Biochemist: The target is a YjbQ family protein from Chloroflexota.

Target sequence: MGKFRFTALIQHTTFSVIINENEPLLIKDVQHFLERSAPKDAYYGHNDFELRTVSMRPNECPNGHAHCQHLILGTSEIVPVIDGNPLLGEFQRVFLVELDEPKPRQIAIQVMGL

Starting antibody Fv: VH: EVQLVESGGGLVQPGGSLRLSCAASGFTISDYSMHWVRQAPGKGLEWVASINSDVGLIYYADSVKGRFTISADTSKNTAYLQMNSLRAEDTAVYYCARLAKDRRYNTHYFDYWGQGTLVTVSS VL: DIQMTQSPSSLSASVGDRVTITCRASQSIYRYLAWYQQKPGKAPKLLIYSATTLQSGVPSRFSGSRSGTDFTLTISSLQPEDFATYYCQQKYFHLATFGQGTKVEIK

In silico complex, binder last:
Amino acid sequence: MGKFRFTALIQHTTFSVIINENEPLLIKDVQHFLERSAPKDAYYGHNDFELRTVSMRPNECPNGHAHCQHLILGTSEIVPVIDGNPLLGEFQRVFLVELDEPKPRQIAIQVMGL
Amino acid sequence: EVQLVESGGGLVQPGGSLRLSCAASGFTISDYSMHWVRQAPGKGLEWVASINSDVGLIYYADSVKGRFTISADTSKNTAYLQMNSLRAEDTAVYYCARLAKDRRYNTHYFDYWGQGTLVTVSS
Amino acid sequence: DIQMTQSPSSLSASVGDRVTITCRASQSIYRYLAWYQQKPGKAPKLLIYSATTLQSGVPSRFSGSRSGTDFTLTISSLQPEDFATYYCQQKYFHLATFGQGTKVEIK
Repeated sequence: MGKFRFTALIQHTTFSVIINENEPLLIKDVQHFLERSAPKDAYYGHNDFELRTVSMRPNECPNGHAHCQHLILGTSEIVPVIDGNPLLGEFQRVFLVELDEPKPRQIAIQVMGL
Repeated sequence: EVQLVESGGGLVQPGGSLRLSCAASGFTISDYSMHWVRQAPGKGLEWVASINSDVGLIYYADSVKGRFTISADTSKNTAYLQMNSLRAEDTAVYYCARLAKDRRYNTHYFDYWGQGTLVTVSS
Repeated sequence: DIQMTQSPSSLSASVGDRVTITCRASQSIYRYLAWYQQKPGKAPKLLIYSATTLQSGVPSRFSGSRSGTDFTLTISSLQPEDFATYYCQQKYFHLATFGQGTKVEIK
């Protein structure tokens, strides 16, 4: 029976991993908080395709809000595992959060011995 | 008030060249992205080219790449469209348009248009 | 490229009629859609931007709506000055594209 640590890294800047409570009204509160903090309907220089020249791709989309929300939520989480059990509090759950459009996403998972 | 006045249209033979001008007043052209939109007789609107002269960012429609060159002279507050290797399908009224600007939102629409200048490419 | 499919290509209507024109985008463009009115021999005039927002000075009988990639321009009670051609236009990225136009004619 081993002690491990799961490290999850999101390999995108518009997709996040967080630990929070799975309560439906709280989930709506979090969505409201993200929208209030970095609304989709706002000016972003990242979305200004008349000014932006760096990292332009053929299939760009206006996702400046998602990048800003990603900054708030973060890119990685760490969960200790003891005797095959994730060491999470009673109300803690791991969430994957799509901040932009649904699409294939990559997550790097590393398992390390303690 | 904001005005855009196109000029330089006319009759030209296939393979010829023509330079269109868009004189702007009531605003500074380098503060906006300036666009050319054309309309063939009896047809719909087709976007052609754009320039943001402040940062030098230029885009072209595939149908005109390599033949048309958009530019601006900020001292004259005027945008230009140099049209080379003209073809019959380039026959159109050419409009100059300003992309709207709003500090609160990214914009996507043209708030002011000129009255257009006719280019006819015919033998 | 994002294609805008506008329908109908033309319609006949009487003064006072409710007129509905639709545009469909080939992919999501959020609400980055505008509607223009064009009369013969004149430049297009902006009516609606951001799918639903009425431009200043445009009569309130004009309205826009969005359902996914489907966009609608409605004229609630057609007036004599509304006989014109209407275009939708998107600019989601740097490339602007227009619908094919809808000619509204007097019946």

All structures and binding outcomes here are computed predictions, not assay measurements.

The first step changes L:Tyr30 to Trp and L:Arg31 to Lys, numbering sequentially along the heavy (H:) and light (L:) chains. What do the original residues touch?

Structural biologist: Both sit in CDR-L1. The tyrosine lies against target Lys40 and Asp41 and hydrogen-bonds to the latter, while the arginine forms a salt bridge with Asp41. The variant is predicted to bind better and becomes the template. Lysine keeps the bridge, and tryptophan covers both target residues, its broader ring perhaps offsetting the lost hydrogen bond.

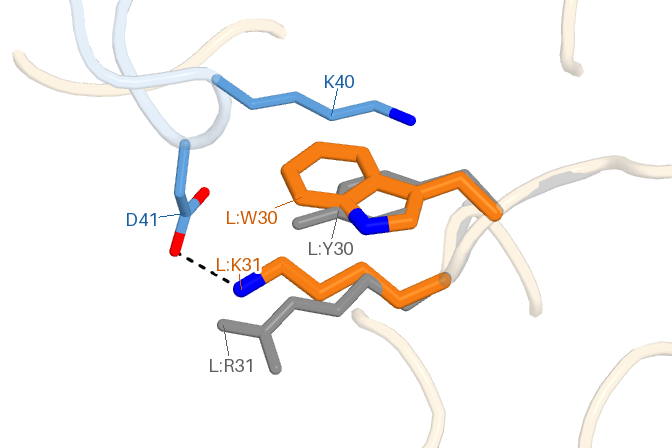
L:Tyr30 to Trp and L:Arg31 to Lys beside target Lys40 and Asp41, with old side chains gray, new ones orange and target residues blue. Only one of the repeated predictions is pictured each time, with dashes for its possible hydrogen bonds; a bond that most other predictions lack is treated as absent in the text.

Biochemist: What about H:Ser50 to Ala with H:Asp102 to Trp?

Structural biologist: These only graze target Glu50 and Tyr43, respectively. Predicted affinity is far lower, and no reliable pose emerges. Such slight contacts don't explain the drop.

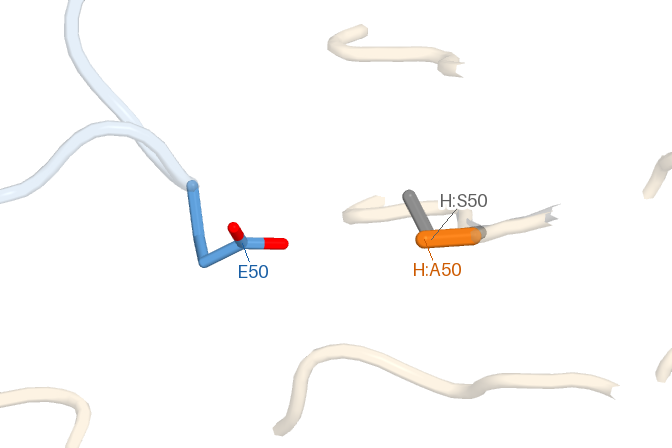
H:Ser50 to Ala near target Glu50, overlaid on the template's pose.

Biochemist: And H:Leu99 to Asn with L:Phe93 to Asp?

Structural biologist: The leucine, in CDR-H3, rests on target Glu50; the phenylalanine, in CDR-L3, meets Phe49, Met56 and Glu60. This is a large predicted loss, with the antibody's placement uncertain. Aspartate may be unwelcome beside hydrophobic and acidic residues, or the leucine's packing may be missed.

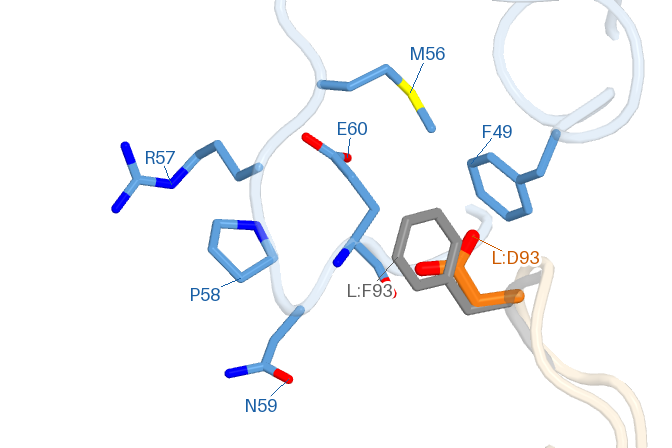
L:Phe93 to Asp near target Phe49, Met56 and Glu60, overlaid on the template's pose.

Biochemist: Suppose we change L:Lys31 to Tyr and L:Phe93 to Tyr?

Structural biologist: That replaces the salt bridge to target Asp41 and adds a hydroxyl to the ring facing Phe49, Met56 and Glu60. Predicted binding is reduced. L:Tyr31 merely leans on Asp41, L:Tyr93 retains only Phe49, and L:Trp30 trades Asp41 for Pro62 and His65. Losing the charge pair plausibly contributes.

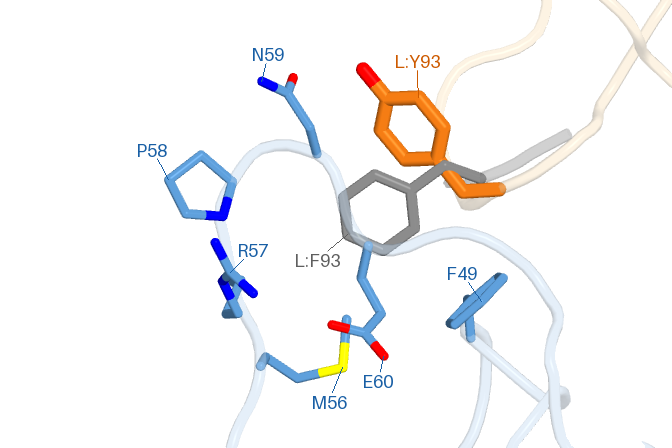
L:Phe93 to Tyr with target Phe49, Met56 and Glu60.

Biochemist: How does H:Asn52 to Arg with L:Trp30 to Ser fare?

Structural biologist: The asparagine, in CDR-H2, touches target Glu50 and hydrogen-bonds to its backbone; the tryptophan covers Lys40 and Asp41. The pair is predicted to be very damaging, and the model cannot settle on a complex. Arginine may be too long for that backbone bond, and serine too small to replace the ring.

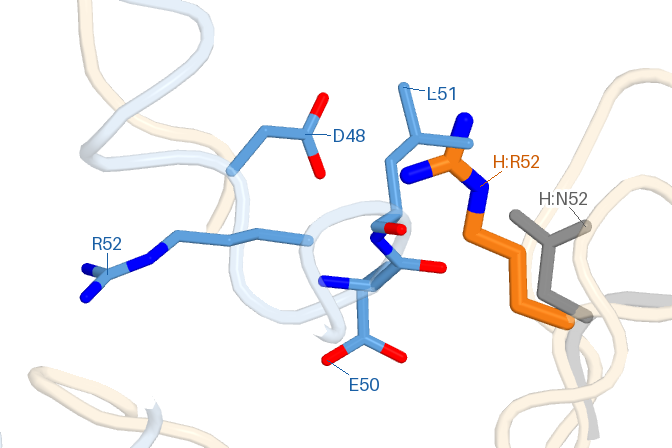
H:Asn52 to Arg near target Glu50 and Leu51, overlaid on the template's pose.

Biochemist: What happens with H:Leu57 to Phe and H:Tyr105 to Phe?

Structural biologist: The CDR-H2 leucine nestles against target Glu50, Leu51 and Thr53, and the CDR-H3 tyrosine against Asp41. This design is predicted to bind worse. H:Phe105 still touches Asp41, but H:Phe57 exchanges Leu51 for Arg52, and H:Asn52 loses its hold on Glu50. The bulkier ring at H:57 may displace its neighbor.

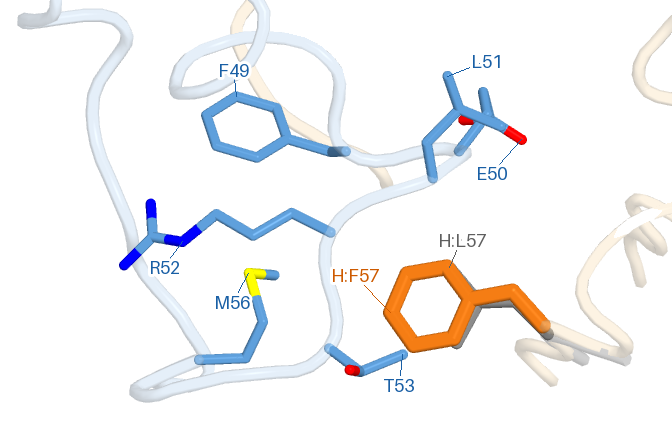
H:Leu57 to Phe with target Glu50, Leu51, Arg52 and Thr53.

Biochemist: And H:Ser33 to Gly with H:Tyr105 to Trp?

Structural biologist: The serine, in CDR-H1, hydrogen-bonds to target Glu50, and the tyrosine adjoins Asp41. Predicted affinity is much lower, with no dependable binding geometry. Glycine removes a hydroxyl suited to the acid, though the larger ring could also be responsible.

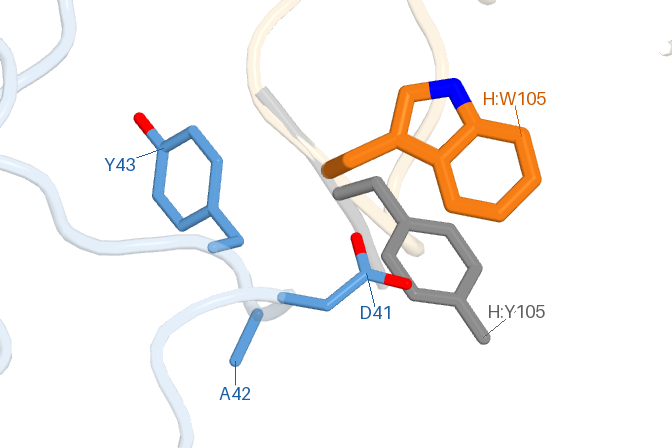
H:Tyr105 to Trp with target Asp41, Ala42 and Tyr43.

Biochemist: What of H:Leu57 to Arg with H:Arg103 to Gln?

Structural biologist: The leucine contacts target Glu50, Leu51 and Thr53, whereas H:Arg103 just brushes Tyr43. Predicted binding is essentially unchanged, so the template stays. H:Arg57 keeps Glu50 and hydrogen-bonds to the backbone of Arg52, possibly compensating for lost packing. The glutamine remains peripheral.

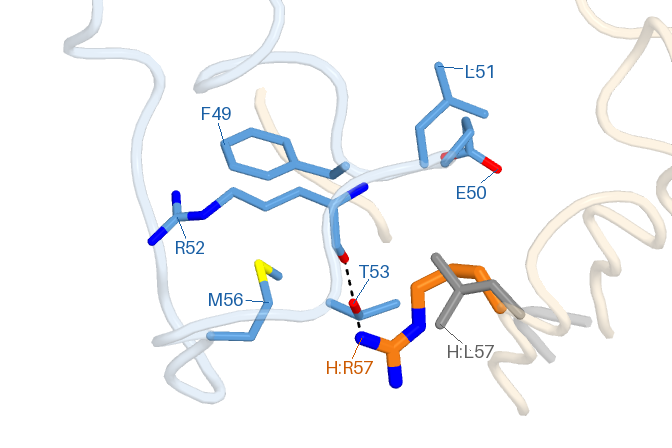
H:Leu57 to Arg with target Glu50, Leu51, Arg52 and Thr53.

Biochemist: Take H:Asn106 to Gly and L:Trp30 to Ile.

Structural biologist: This CDR-H3 asparagine fits against target Tyr43 and Asn47 and hydrogen-bonds to the backbone of Tyr44. The tryptophan spans Lys40 and Asp41. The result is a heavy predicted loss, without a trustworthy pose. Both the amide and the flat ring are gone, and either could matter.

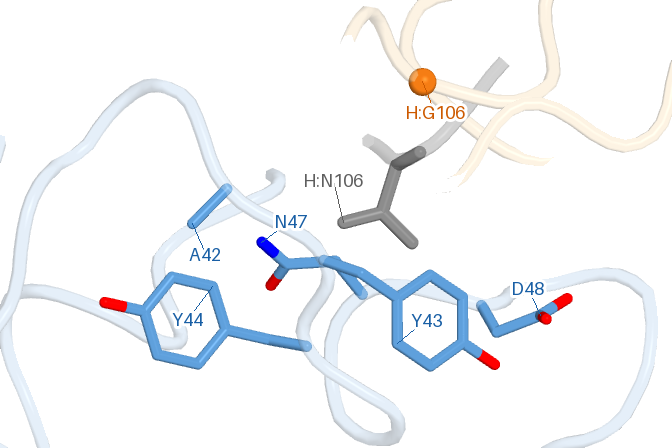
H:Asn106 to Gly near target Tyr43, Tyr44 and Asn47, overlaid on the template's pose.

Biochemist: What if we change H:Asn52 to Val and H:Asn106 to Phe?

Structural biologist: These asparagines bond to the target backbone at Glu50 and Tyr44, respectively. The variant is predicted to bind far worse and cannot be placed with confidence. Neither new side chain can make those hydrogen bonds, which is a likely cause.

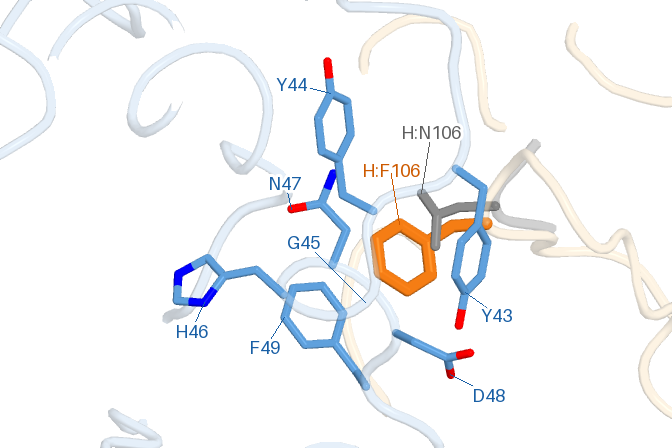
H:Asn106 to Phe near target Tyr43, Tyr44 and Asn47, overlaid on the template's pose.

Biochemist: How about H:Tyr105 to Arg with L:His94 to Ile?

Structural biologist: The tyrosine rests on target Asp41, while the CDR-L3 histidine skims Phe49 and Glu50. Predicted binding is improved, and both changes enter the template. H:Arg105 forms a salt bridge with Asp41 and reaches Ala42; L:Ile94 lightly touches Phe49 and Met56. A positive charge probably suits the aspartate better than a ring, although the changes aren't separated.

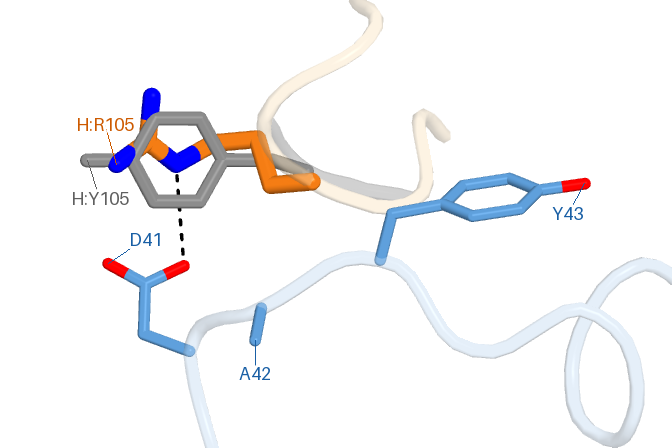
H:Tyr105 to Arg with target Asp41, Ala42 and Tyr43.

Biochemist: And H:Ser50 to Arg with H:Asn106 to Asp?

Structural biologist: The serine is at the fringe of target Glu50; the asparagine engages Tyr43, Tyr44 and Asn47. Predicted affinity is sharply lower, and the pose is unresolved. Aspartate has asparagine's shape but cannot ordinarily donate a hydrogen bond, and arginine may crowd the serine's space.

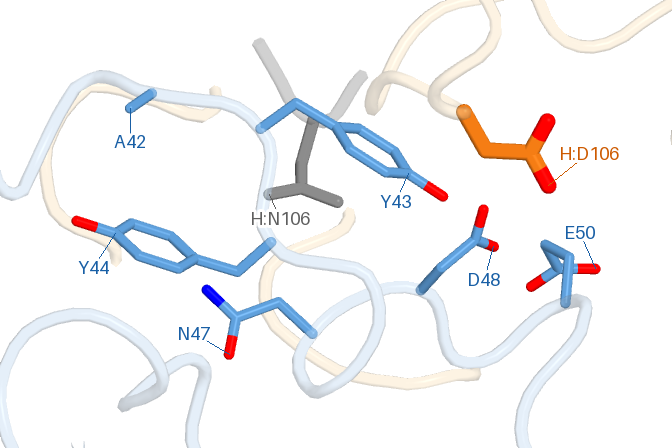
H:Asn106 to Asp near target Tyr43, Tyr44 and Asn47, overlaid on the template's pose.

Biochemist: Consider H:Arg104 to Gly with H:Asn106 to Gly.

Structural biologist: H:Arg104 makes a backbone-to-backbone hydrogen bond with target Tyr43, next to the asparagine's bond with Tyr44. The combination is predicted to be severely damaging, leaving no convincing complex. Glycine could keep the first bond, but the amide is lost and the loop may become too flexible.

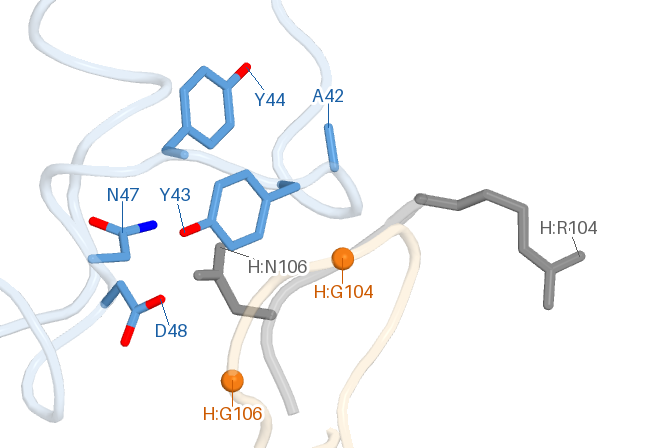
H:Arg104 to Gly and H:Asn106 to Gly near target Tyr43, Tyr44 and Asn47, overlaid on the template's pose.

Biochemist: What about H:Asn52 to Ile and H:Asn106 to Arg?

Structural biologist: These replace the partners of the target backbone at Glu50 and Tyr44. Predicted binding is greatly reduced, and the arrangement is again uncertain. Isoleucine offers no polar group, and arginine probably overshoots where a short amide fits.

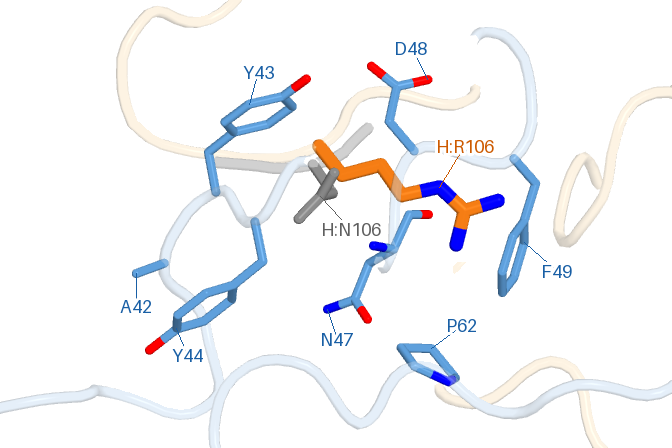
H:Asn106 to Arg with target Tyr43, Tyr44 and Asn47.

Biochemist: And H:Val55 to Ile with L:Phe93 to Gly?

Structural biologist: The CDR-H2 valine touches target Leu51. In the current template, the phenylalanine lies across Phe49, Met56, Pro58, Asn59 and Glu60. The pair is predicted to be advantageous and is carried forward. H:Ile55 keeps Leu51, and while the glycine makes little contact, L:Ile94 now settles onto Phe49 and Met56. Removing the ring may let its neighbor reach that hydrophobic patch, though the extra carbon at H:55 could also help.

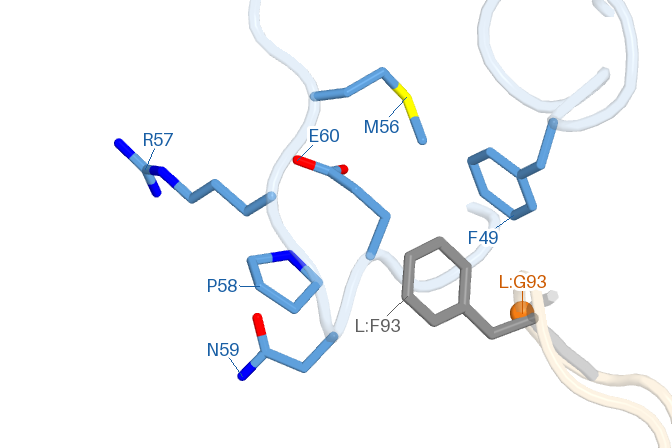
L:Phe93 to Gly with target Phe49, Met56 and Glu60.

Biochemist: Which design comes out best overall?

Structural biologist: That one, which combines H:Ile55, H:Arg105, L:Trp30, L:Lys31, L:Gly93 and L:Ile94. It is predicted to bind far better than the starting antibody, with moderate confidence in the interface.

Final sequence: VH: EVQLVESGGGLVQPGGSLRLSCAASGFTISDYSMHWVRQAPGKGLEWVASINSDIGLIYYADSVKGRFTISADTSKNTAYLQMNSLRAEDTAVYYCARLAKDRRRNTHYFDYWGQGTLVTVSS VL: DIQMTQSPSSLSASVGDRVTITCRASQSIWKYLAWYQQKPGKAPKLLIYSATTLQSGVPSRFSGSRSGTDFTLTISSLQPEDFATYYCQQKYGILATFGQGTKVEIK

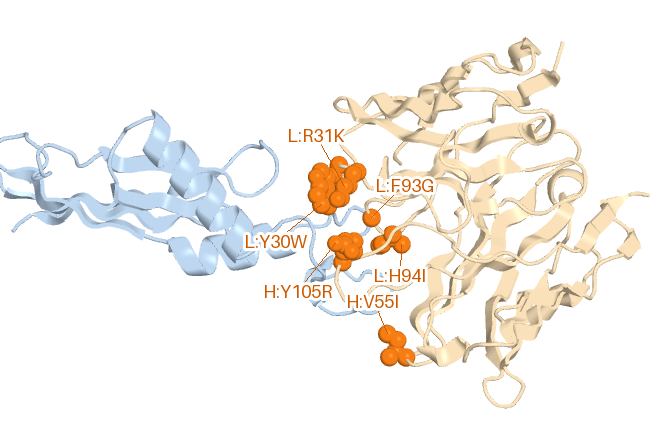
The final complex, with the target pale blue, the antibody pale orange and side chains that differ from the start as orange spheres.

Biochemist: What does this target want from a binder?

Structural biologist: The predictions favor positive charges around two target acids: H:Arg105 and L:Lys31 at Asp41, and L:Lys91 at Glu50, which also meets the hydroxyl of H:Ser33 and the nonpolar H:Leu99. They favor short amides at H:52 and H:106 to bond with the target backbone, supported by H:Tyr59 at Phe49 and the main chain of H:Arg104 at Tyr43.

Packing comes from a broad ring at L:30 over target Lys40 and Asp41, tyrosines at L:32 and L:92 by Pro62, and aliphatic side chains at H:55 and H:57 by Leu51. Isoleucine at L:94, with glycine beside it, suits Phe49 and Met56.

Since every step pairs two changes, individual blame is uncertain. Still, the predictions argue against replacing either asparagine, shrinking L:30, removing the charge at L:31, or putting an acid at L:93 or a ring at H:57.